# Antibody mutations against an HxlR-type helix-turn-helix protein

The binder, an antibody Fv, covers a surface of helices, strands and loops on an HTH hxlR-type domain-containing protein from Hyphomicrobiales. All structures and binding effects here are computed, not measured.

Target: MENQTMADGEINMHEEMRRAFALLSGKWKLEIMWLLHQRIHRFGELRKAIPGITQHMLTAQLRELEADGLVSRTIFAEVPPRVEYEITQKARGLGPTMEALTAWWNEYGKSVPVKPSTRGRKARDG

Starting binder: VH: EVQLVQSGAEVKKPGASVKVSCKASGYTLTRNDMHWVRQAPGQGLEWIGGIIPRSGKPVYRRKFQGRVTMTADTSTSTVYMELSSLRSEDTAVYYCAREEIRTFDYWGQGTLVTVSS VL: DVQVTQSPSSLSASVGDRVTITCRSSQSLDSEDYPGDFSWYLHKPGKAPQLLIYEASKLASGVPDRFSGSGSGTDFTLTISSLQPEDFATYYCMQMFVMQATFGQGTKVEIK

The two are predicted to dock like this:
Amino acid sequence: MENQTMADGEINMHEEMRRAFALLSGKWKLEIMWLLHQRIHRFGELRKAIPGITQHMLTAQLRELEADGLVSRTIFAEVPPRVEYEITQKARGLGPTMEALTAWWNEYGKSVPVKPSTRGRKARDG
Amino acid sequence: EVQLVQSGAEVKKPGASVKVSCKASGYTLTRNDMHWVRQAPGQGLEWIGGIIPRSGKPVYRRKFQGRVTMTADTSTSTVYMELSSLRSEDTAVYYCAREEIRTFDYWGQGTLVTVSS
Amino acid sequence: DVQVTQSPSSLSASVGDRVTITCRSSQSLDSEDYPGDFSWYLHKPGKAPQLLIYEASKLASGVPDRFSGSGSGTDFTLTISSLQPEDFATYYCMQMFVMQATFGQGTKVEIK
């Protein structure tokens, strides 16, 4: 039993961190959450604010964010019906984390190699 | 694989209520909205309403407002539709249907509800 | 209130025929506030409806390429290029707009 598993605390921590990063792994999820952090948006406002996003992709990303509890959807039963999206309190708790990640990237990100093959190339230093 | 399995056929008298269940498997219930659609004998498909499973908030067709209640139980991956004050014209096959990006990609097998005096 | 008018209500056809079914919505899908979508379903007695076409023109998984959809705005068409014996069924279009769905009244395709 023990030989097949790490200690419960270590296994849970690594899996939990992997799950946390997966919450944000969608192509447009950070852009969507940043916009909704600023204010409530309608669907069309989000589509216009994110260049290159398709209607299908925006819907898919919003539904994933909603399913993960990061965005809430409110439907106003009028004619025609209207939909508003809002960041949740759970997602607002990511604010300090995103600030720290941004600060780290601003300081060290320029030293990370860009797309080309790395063989025969020097990494950029910060 | 995605499956939607509904509760069995029901026979009711006018004025009663019926509660149909739809158990989802093969995906996480909160990933997709769930809808109910019915077909009365000799009639076409008629949308009744839908529910957002995470919030439990439904949207009903105006015709059914006040008579229909949709609920979701995420712990059992089951959605329910209750229709009250039944009339003979409510005799129909009731389907649950999973919404995938504004389309119904998976359907339950249907539940016949017969309302007879 | 969105209304979807489907025509014809029924048709008789032979195997190999080209069949065209049309739907017209009272409301365009080009809304700034929320996108709509238009889809087509096949329904046989005793079975659940089956998705054929989504996003007006895209084939659902496992649907033969003799089925095609077209249209935009308010006018949509389902075409079966060469009708097969298994295609005799009732067909429905559906418009979804802000979690609300509206079906056309259906087109019964019968063997001639």
């Amino acid at each position: 039993m023990e030989n097949q598993t790490m200690a419960d605390g270590e296994i849970n921590m690594h899996e939990e961190m992997r799950r946390a990063f997966a919450l944000l792994s969608g192509k447009w999820k950070l852009e969507i959450m940043w916009l909704l952090h600023q204010r409530i948006h309608r669907f069309g406002e989000l589509r216009k604010a994110i260049p290159g996003i398709t209607q299908h992709m925006l819907t898919a990303q919003l539904r994933e964010l909603e399913a993960d509890g990061l965005v809430s959807r409110t439907i106003f039963a009028e004619v025609p019906p209207r939909v508003e999206y809002e960041i949740t309190q759970k997602a607002r708790g990511l604010g300090p984390t995103m600030e720290a990640l941004t600060a780290w990237w601003n300081e060290y990100g320029k030293s990370v190699p860009v797309k080309p093959s790395t063989r025969g190339r020097k990494a950029r230093d910060g | 694989e995605v499956q939607l399995v509904q509760s069995g056929a029901e026979v009711k008298k006018p004025g009663a209520s019926v509660k149909v269940s739809c158990k989802a498997s093969g995906y996480t219930l909160t990933r997709n909205d769930m809808h109910w659609v019915r077909q009365a004998p000799g009639q076409g498909l008629e949308w009744i309403g839908g529910i957002i499973p995470r919030s439990g908030k439904p949207v009903y067709r105006r015709k059914f407002q006040g008579r229909v209640t949709m609920t979701a139980d995420t712990s059992t991956s089951t959605v329910y539709m209750e229709l009250s004050s039944l009339r003979s014209e409510d005799t129909a096959v009731y389907y649950c249907a999973r919404e995938e990006i504004r389309t119904f990609d998976y359907w339950g097998q249907g539940t016949l509800v017969t309302v007879s005096s | 209130d969105v209304q979807v008018t489907q025509s014809p209500s029924s048709l008789s056809a032979s195997v190999g025929d080209r069949v065209t079914i049309t739907c017209r919505s009272s409301q365009s899908l080009d809304s700034e506030d929320y996108p709509g979508d238009f889809s087509w379903y096949l329904h046989k007695p005793g079975k659940a409806p089956q998705l054929l076409i989504y996003e007006a023109s895209k084939l659902a998984s496992g649907v033969p390429d003799r089925f095609s959809g077209s249209g935009s705005g308010t006018d949509f068409t389902l075409t079966i290029s060469s009708l097969q014996p298994e295609d005799f069924a009732t067909y429905y279009c559906m418009q979804m707009f802000v979690m609300q769905a509206t079906f056309g009244q259906g087109t019964k395709v019968e063997i001639k």

Numbering is sequential along each chain. Binder residues are marked heavy or light, and all others are the target's. Each step mutates the reference, the best design so far.

## Step 1: heavy D33R / light D33E

Heavy Asp33 forms salt bridges with Arg63 and Arg73, and light Asp33 with Arg42. What is the call on these mutations: keep, cut or indifferent?

Prediction: Cut; modelled binding worsens greatly. Neither new residue can be placed reliably. An arginine facing two target arginines probably repels them, though the light mutation may contribute.

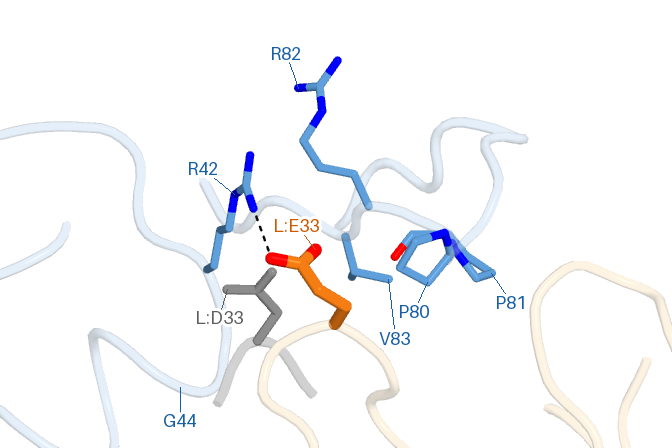
Light D33E near Arg42 and Arg82, with the old side chain gray, the new one orange and target residues blue. Only one of the repeated predictions is pictured each time, with dashes for its possible hydrogen bonds; a bond that most other predictions lack is treated as absent in the text.

## Step 2: light P35H/E55L/M99N

Light Pro35 rests against Phe43 and Gln55, light Glu55 hydrogen-bonds to His56, and light Met99 meets Ile75. What binding outcome is expected?

Prediction: Likely much impaired relative to the reference. The pose is too uncertain to explain the loss, although polar replacements at two packing positions are plausible causes.

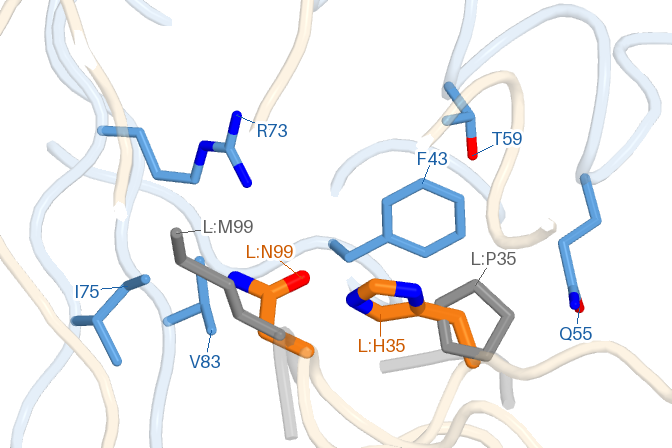
Light P35H/M99N with Phe43, Gln55 and Ile75.

## Step 3: light Y34K/F97D

Light Tyr34 has no consistent target partner, and light Phe97 grazes Pro81. How do these mutations affect affinity?

Prediction: No discernible effect on computed affinity, so the reference stays. Light Lys34 brushes Gln55, Pro80 and Pro81, light Asp97 makes no stable contact, and light Glu55 gains packing against His56. The contacts exchanged seem too marginal to matter.

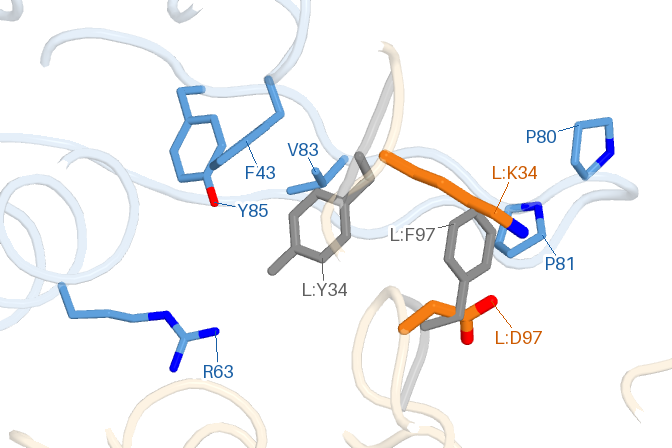
Light Y34K/F97D with Phe43, Pro80 and Pro81.

## Step 4: light Y34V/E55L

Light Tyr34 lacks a steady partner, while light Glu55 hydrogen-bonds to His56. Do aliphatic replacements strengthen binding?

Prediction: No, modelled binding stays about the same, and neither is kept. Light Val34 packs against Pro80 and Pro81, but light Val98 loses Pro81 and light Leu55 only skims His56. The hydrogen bond appears dispensable, unless the new packing offsets its loss.

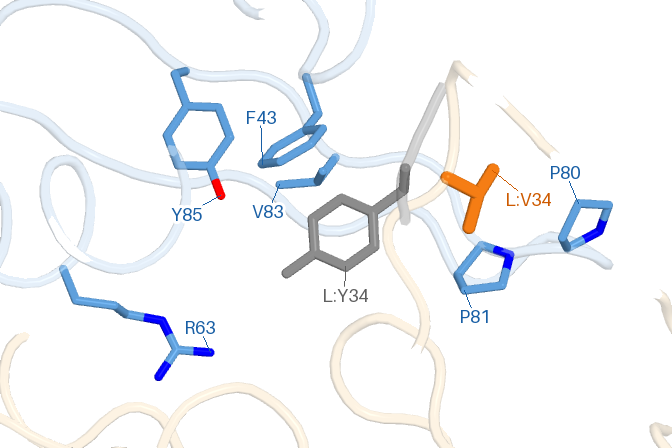
Light Y34V with Pro80 and Pro81.

## Step 5: heavy R54Y / light S31G

Heavy Arg54 hydrogen-bonds to the backbone of Glu66 and Ala67 and lies against Ala67 and Gly69. Light Ser31 has no regular contact. Keep, cut or indifferent?

Prediction: Indifferent; computed binding is flat and the reference stands. Heavy Tyr54 grazes Glu66 and Ala67, light Gly31 grazes Arg47, and heavy Val59 loses Ile75. This suggests that the arginine's hydrogen bonds bring little net benefit.

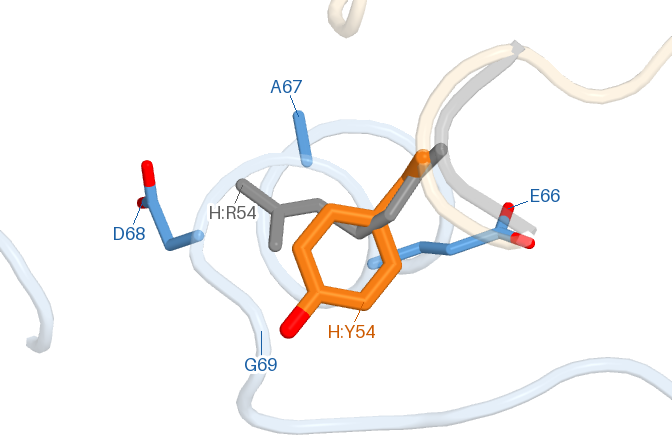
Heavy R54Y with Glu66, Ala67 and Gly69.

## Step 6: light Y34G/G36S

Light Tyr34 holds no steady contact, and the backbone of light Gly36 hydrogen-bonds to Gln55. How should this pair compare with the reference?

Prediction: Binding is likely improved, and both mutations carry forward. Light Gly34 just reaches Phe43, while light Ser36 retains the backbone bond. The contacts do not explain the gain; glycine at light position 34 may let the loop settle more comfortably.

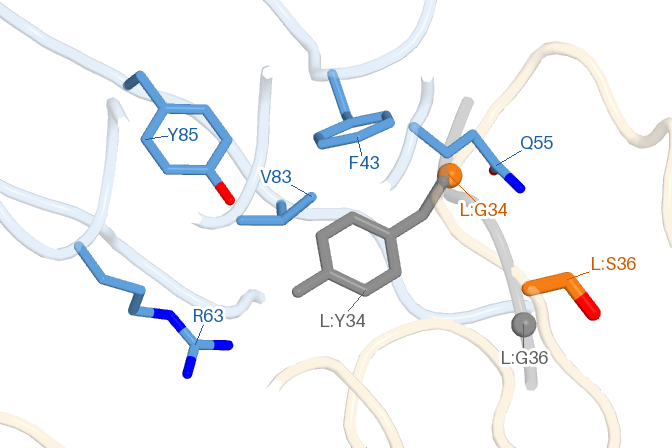
Light Y34G/G36S with Phe43 and Gln55.

## Step 7: heavy R54I/R102G

Heavy Arg54 bonds to the backbone of Glu66 and Ala67 but sits near the positive Lys90. Heavy Arg102 lies against Gln55 and hydrogen-bonds to Thr59. What happens to affinity?

Prediction: Computed affinity increases, making this the reference. Heavy Ile54 packs against Glu66 and Ala67, heavy Gly102 has no stable contact, and light Pro35 gains Thr59. Heavy Asp33 now lies near the like-charged Glu66. Compact packing and relief from Lys90 repulsion may explain the gain, but neither mutation is tested alone.

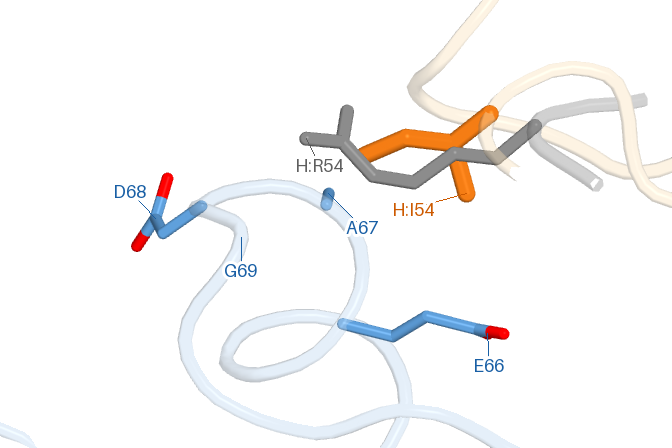
Heavy R54I with Glu66 and Ala67.

## Step 8: light D33K/P35R

Light Asp33 now only skims Phe43, while light Pro35 packs against Phe43 and Thr59. Do these positive residues strengthen binding?

Prediction: No, modelled binding gets far weaker, and both are dropped. Light Lys33 forms a salt bridge with Glu78, meets Arg82 and bonds backbone to backbone with Val83. Light Arg35 contacts Phe43, His56, Thr59 and the Gln55 backbone. However, heavy Asp33 loses its Arg63 salt bridge and light Ser36 its Gln55 bond. The new contacts apparently cannot repay that disruption.

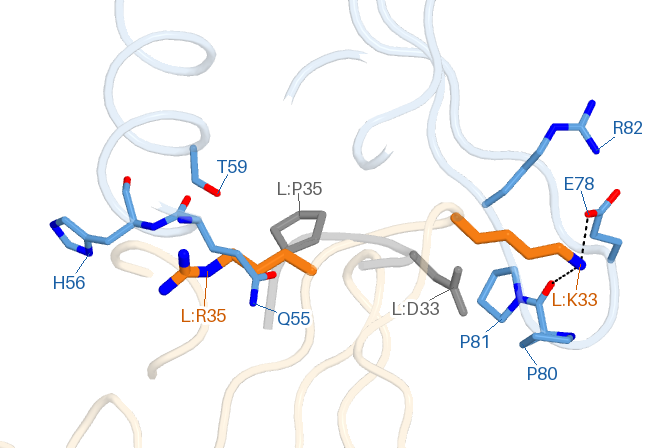
Light D33K/P35R with Gln55, His56, Glu78 and Arg82.

## Step 9: light D33M/Q100M

Light Asp33 grazes Phe43, and light Gln100 rests on Pro81. What is the call on two methionines: keep, cut or indifferent?

Prediction: Indifferent; expected binding is flat, so neither is adopted. Light Met33 brushes Phe43 and Pro80, and light Met100 covers Ala77 as well as Pro81. Any packing benefit seems small or offset.

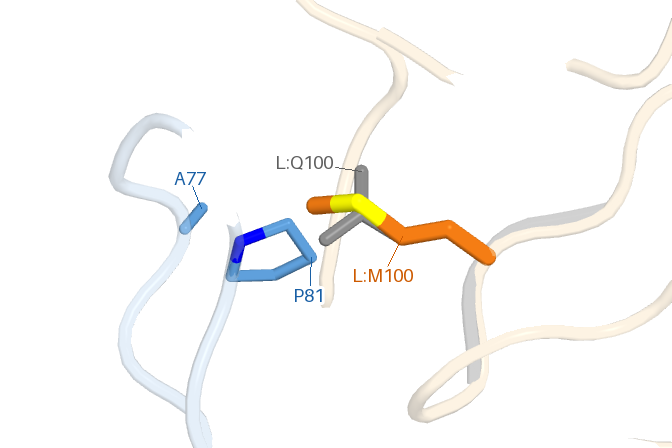
Light Q100M with Ala77 and Pro81.

## Step 10: light E32D/G34Y

Light Glu32 has a salt bridge to Lys48 and a backbone hydrogen bond to Gly44. Light Gly34 lightly touches Phe43 and Gln55. What outcome is expected?

Prediction: Binding is likely far below that of the reference, which stays. Light Asp32 pairs with Arg47 instead, and light Tyr34 skims Gln55. Light Pro35 loses Thr59, light Ser36 its Gln55 bond, and light Glu55 its His56 packing. The shorter acid, the bulky ring or both may displace the loop.

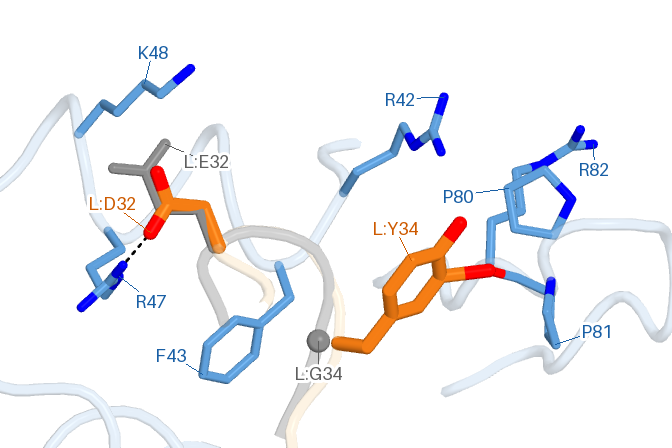
Light E32D/G34Y with Phe43, Arg47 and Lys48.

## Step 11: heavy I52S / light G34Y

Heavy Ile52 lies against Arg73, and light Gly34 brushes Phe43 and Gln55. How does affinity respond?

Prediction: Computed affinity decreases sharply, and the pair is discarded. Heavy Ser52 hardly reaches Glu66 and Arg73, while light Tyr34 packs against Pro80. Heavy Arg31 gains a backbone bond to Arg63, but heavy Glu99 loses its salt bridge there and light Gln100 loses Pro81. Two large losses now share light G34Y, which casts suspicion on tyrosine without isolating it.

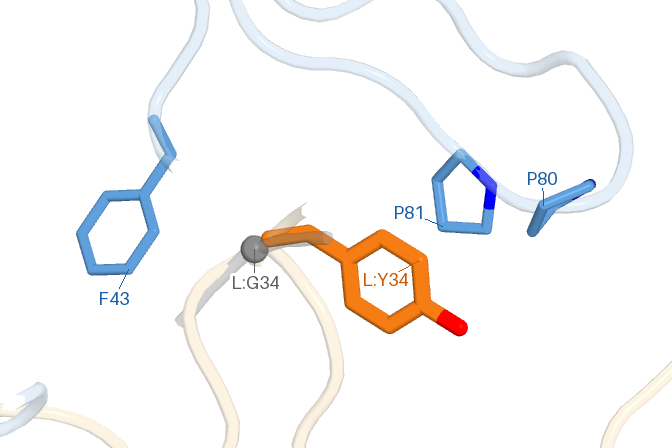
Light G34Y with Phe43, Pro80 and Pro81.

## Step 12: heavy R31T/D33H

Heavy Arg31 touches Ala67 and pairs with Asp68. Heavy Asp33 bridges Arg63 and Arg73, close to Glu66. Does replacing both strengthen binding?

Prediction: No, modelled binding gets much weaker, and the reference holds. Heavy Thr31 grazes Ala67, while heavy His33 leans on Arg63 and hydrogen-bonds to Glu66. These are probably poor substitutes for the lost salt bridges.

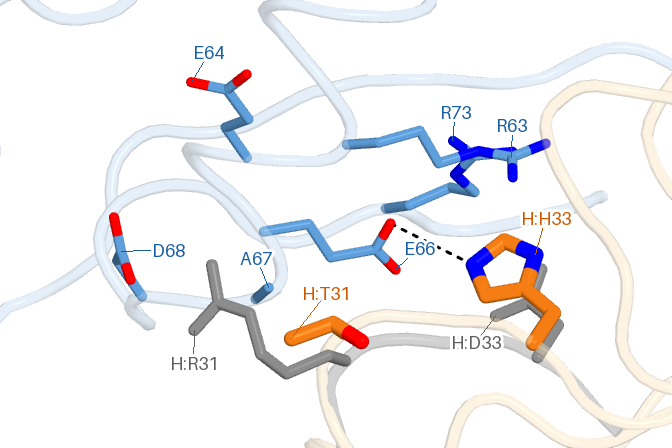
Heavy R31T/D33H with Arg63, Glu66, Asp68 and Arg73.

## Step 13: light P35I/E55N

Light Pro35 sits against Phe43 and Thr59, and light Glu55 against His56. Keep, cut or indifferent?

Prediction: Cut; computed binding worsens. Light Ile35 contacts Gln55 and Thr59 but leaves Phe43, light Asn55 loses His56, and light Asp33 gains Arg82. Proline's rigid ring may shape this loop in a way that hydrophobicity cannot replace, though the other mutation could share the blame.

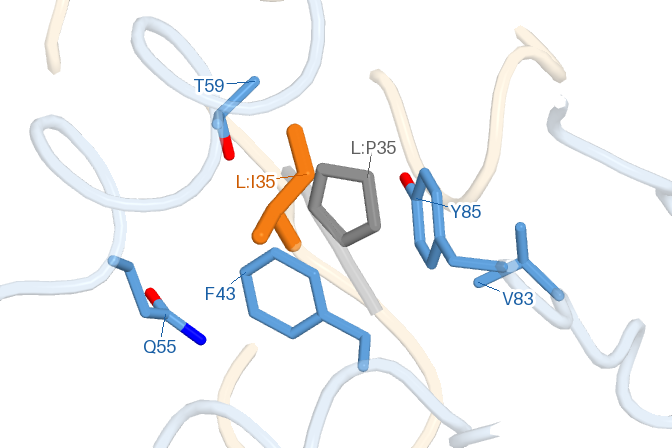
Light P35I with Phe43, Gln55 and Thr59.

## Step 14: heavy K57N / light Q100V

Heavy Lys57 hydrogen-bonds to Thr74, and light Gln100 contacts Pro81. Where is binding expected to land?

Prediction: Likely comparable to the reference, which is retained. Heavy Asn57 loses Thr74, while light Val100 keeps Pro81. Light Asp33 gains a bond to the Gly44 backbone, and heavy Asp33 no longer sits near Glu66. The Thr74 bond seems to count for little.

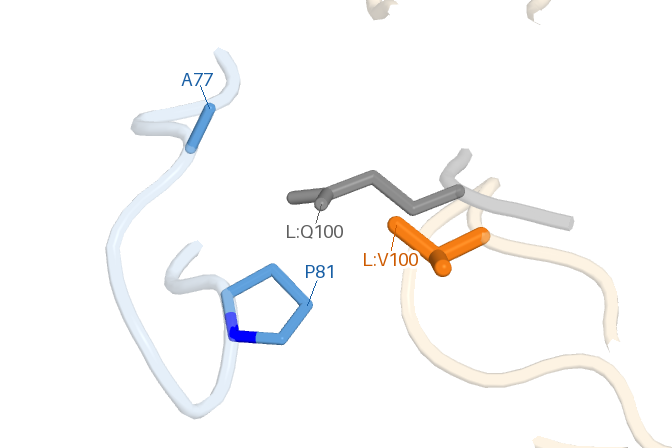
Light Q100V with Ala77 and Pro81.

## Step 15: heavy K57A / light V98Y

Heavy Lys57 bonds to Thr74, and light Val98 nestles among Ile75, Pro81, Arg82 and Val83. What is the effect on affinity?

Prediction: Modelled affinity decreases greatly, so both are dropped. Heavy Ala57 has no stable contact, and light Tyr98 retains only Pro81 and Val83. Since losing the lysine is tolerated in step 14, the likelier cause is a tyrosine too large for the valine's niche.

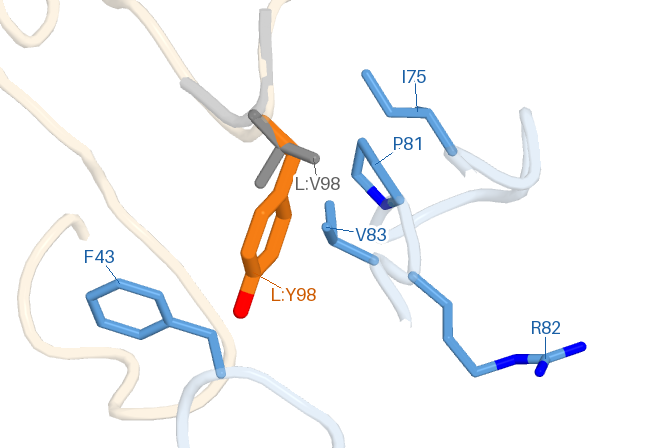
Light V98Y with Ile75, Pro81, Arg82 and Val83.

## Step 16: heavy G102R / light S36G/Q100F

Heavy Gly102 has no regular partner, light Ser36 bonds through its backbone to Gln55, and light Gln100 touches Pro81. Do these mutations strengthen binding?

Prediction: Yes, computed binding strengthens, and all three are kept. Heavy Arg102 regains Gln55 and Thr59 despite the nearby Arg63, light Gly36 keeps the backbone bond, and light Phe100 spans Ile75, Ala77 and Pro81. Light Glu32 trades its Gly44 bond for packing against Lys48, and light Pro35 shifts from Thr59 to Gln55. Broader hydrophobic coverage plausibly helps, though the two reversions may also contribute.

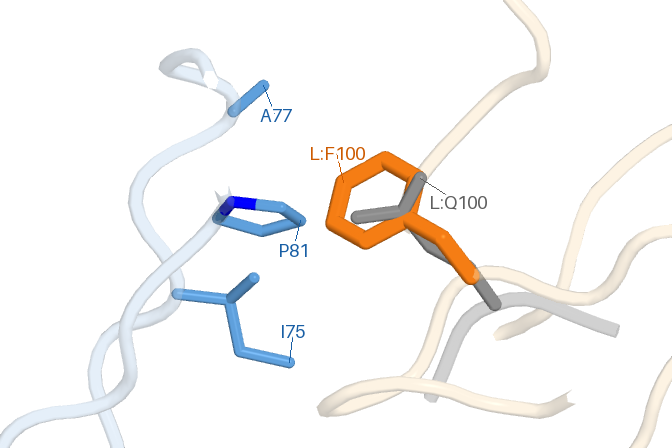
Light Q100F with Ile75, Ala77 and Pro81.

## What does this target want from a binder?

The best design comes from step 16. It differs from the start by heavy R54I / light Y34G/Q100F and is predicted to bind far better.

Final binder: VH: EVQLVQSGAEVKKPGASVKVSCKASGYTLTRNDMHWVRQAPGQGLEWIGGIIPISGKPVYRRKFQGRVTMTADTSTSTVYMELSSLRSEDTAVYYCAREEIRTFDYWGQGTLVTVSS VL: DVQVTQSPSSLSASVGDRVTITCRSSQSLDSEDGPGDFSWYLHKPGKAPQLLIYEASKLASGVPDRFSGSGSGTDFTLTISSLQPEDFATYYCMQMFVMFATFGQGTKVEIK

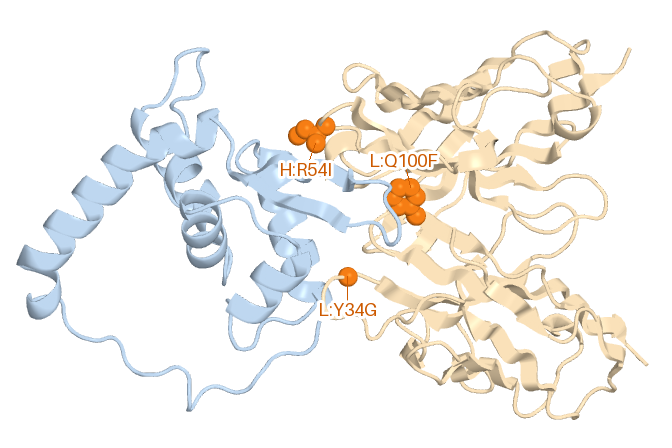
The final complex, with the target pale blue, the binder pale orange and side chains that differ from the start as orange spheres.

The predictions favor an acid, heavy Asp33, facing Arg63 and Arg73, with heavy Ile52 and Ile54 packing nearby. On the hydrophobic patch around Ile75 and Pro81, they favor compact light Val98 alongside light Met99 and aromatic light Phe100. Near Lys48, Phe43 and Gln55, they prefer a loop with acidic light Glu32, flexible light Gly34, rigid light Pro35 and a backbone hydrogen bond from light position 36.

They argue against removing the acid at heavy 33, replacing the proline at light 35, or putting tyrosine at light 34 or 98. Because every step combines mutations, these preferences remain inferences.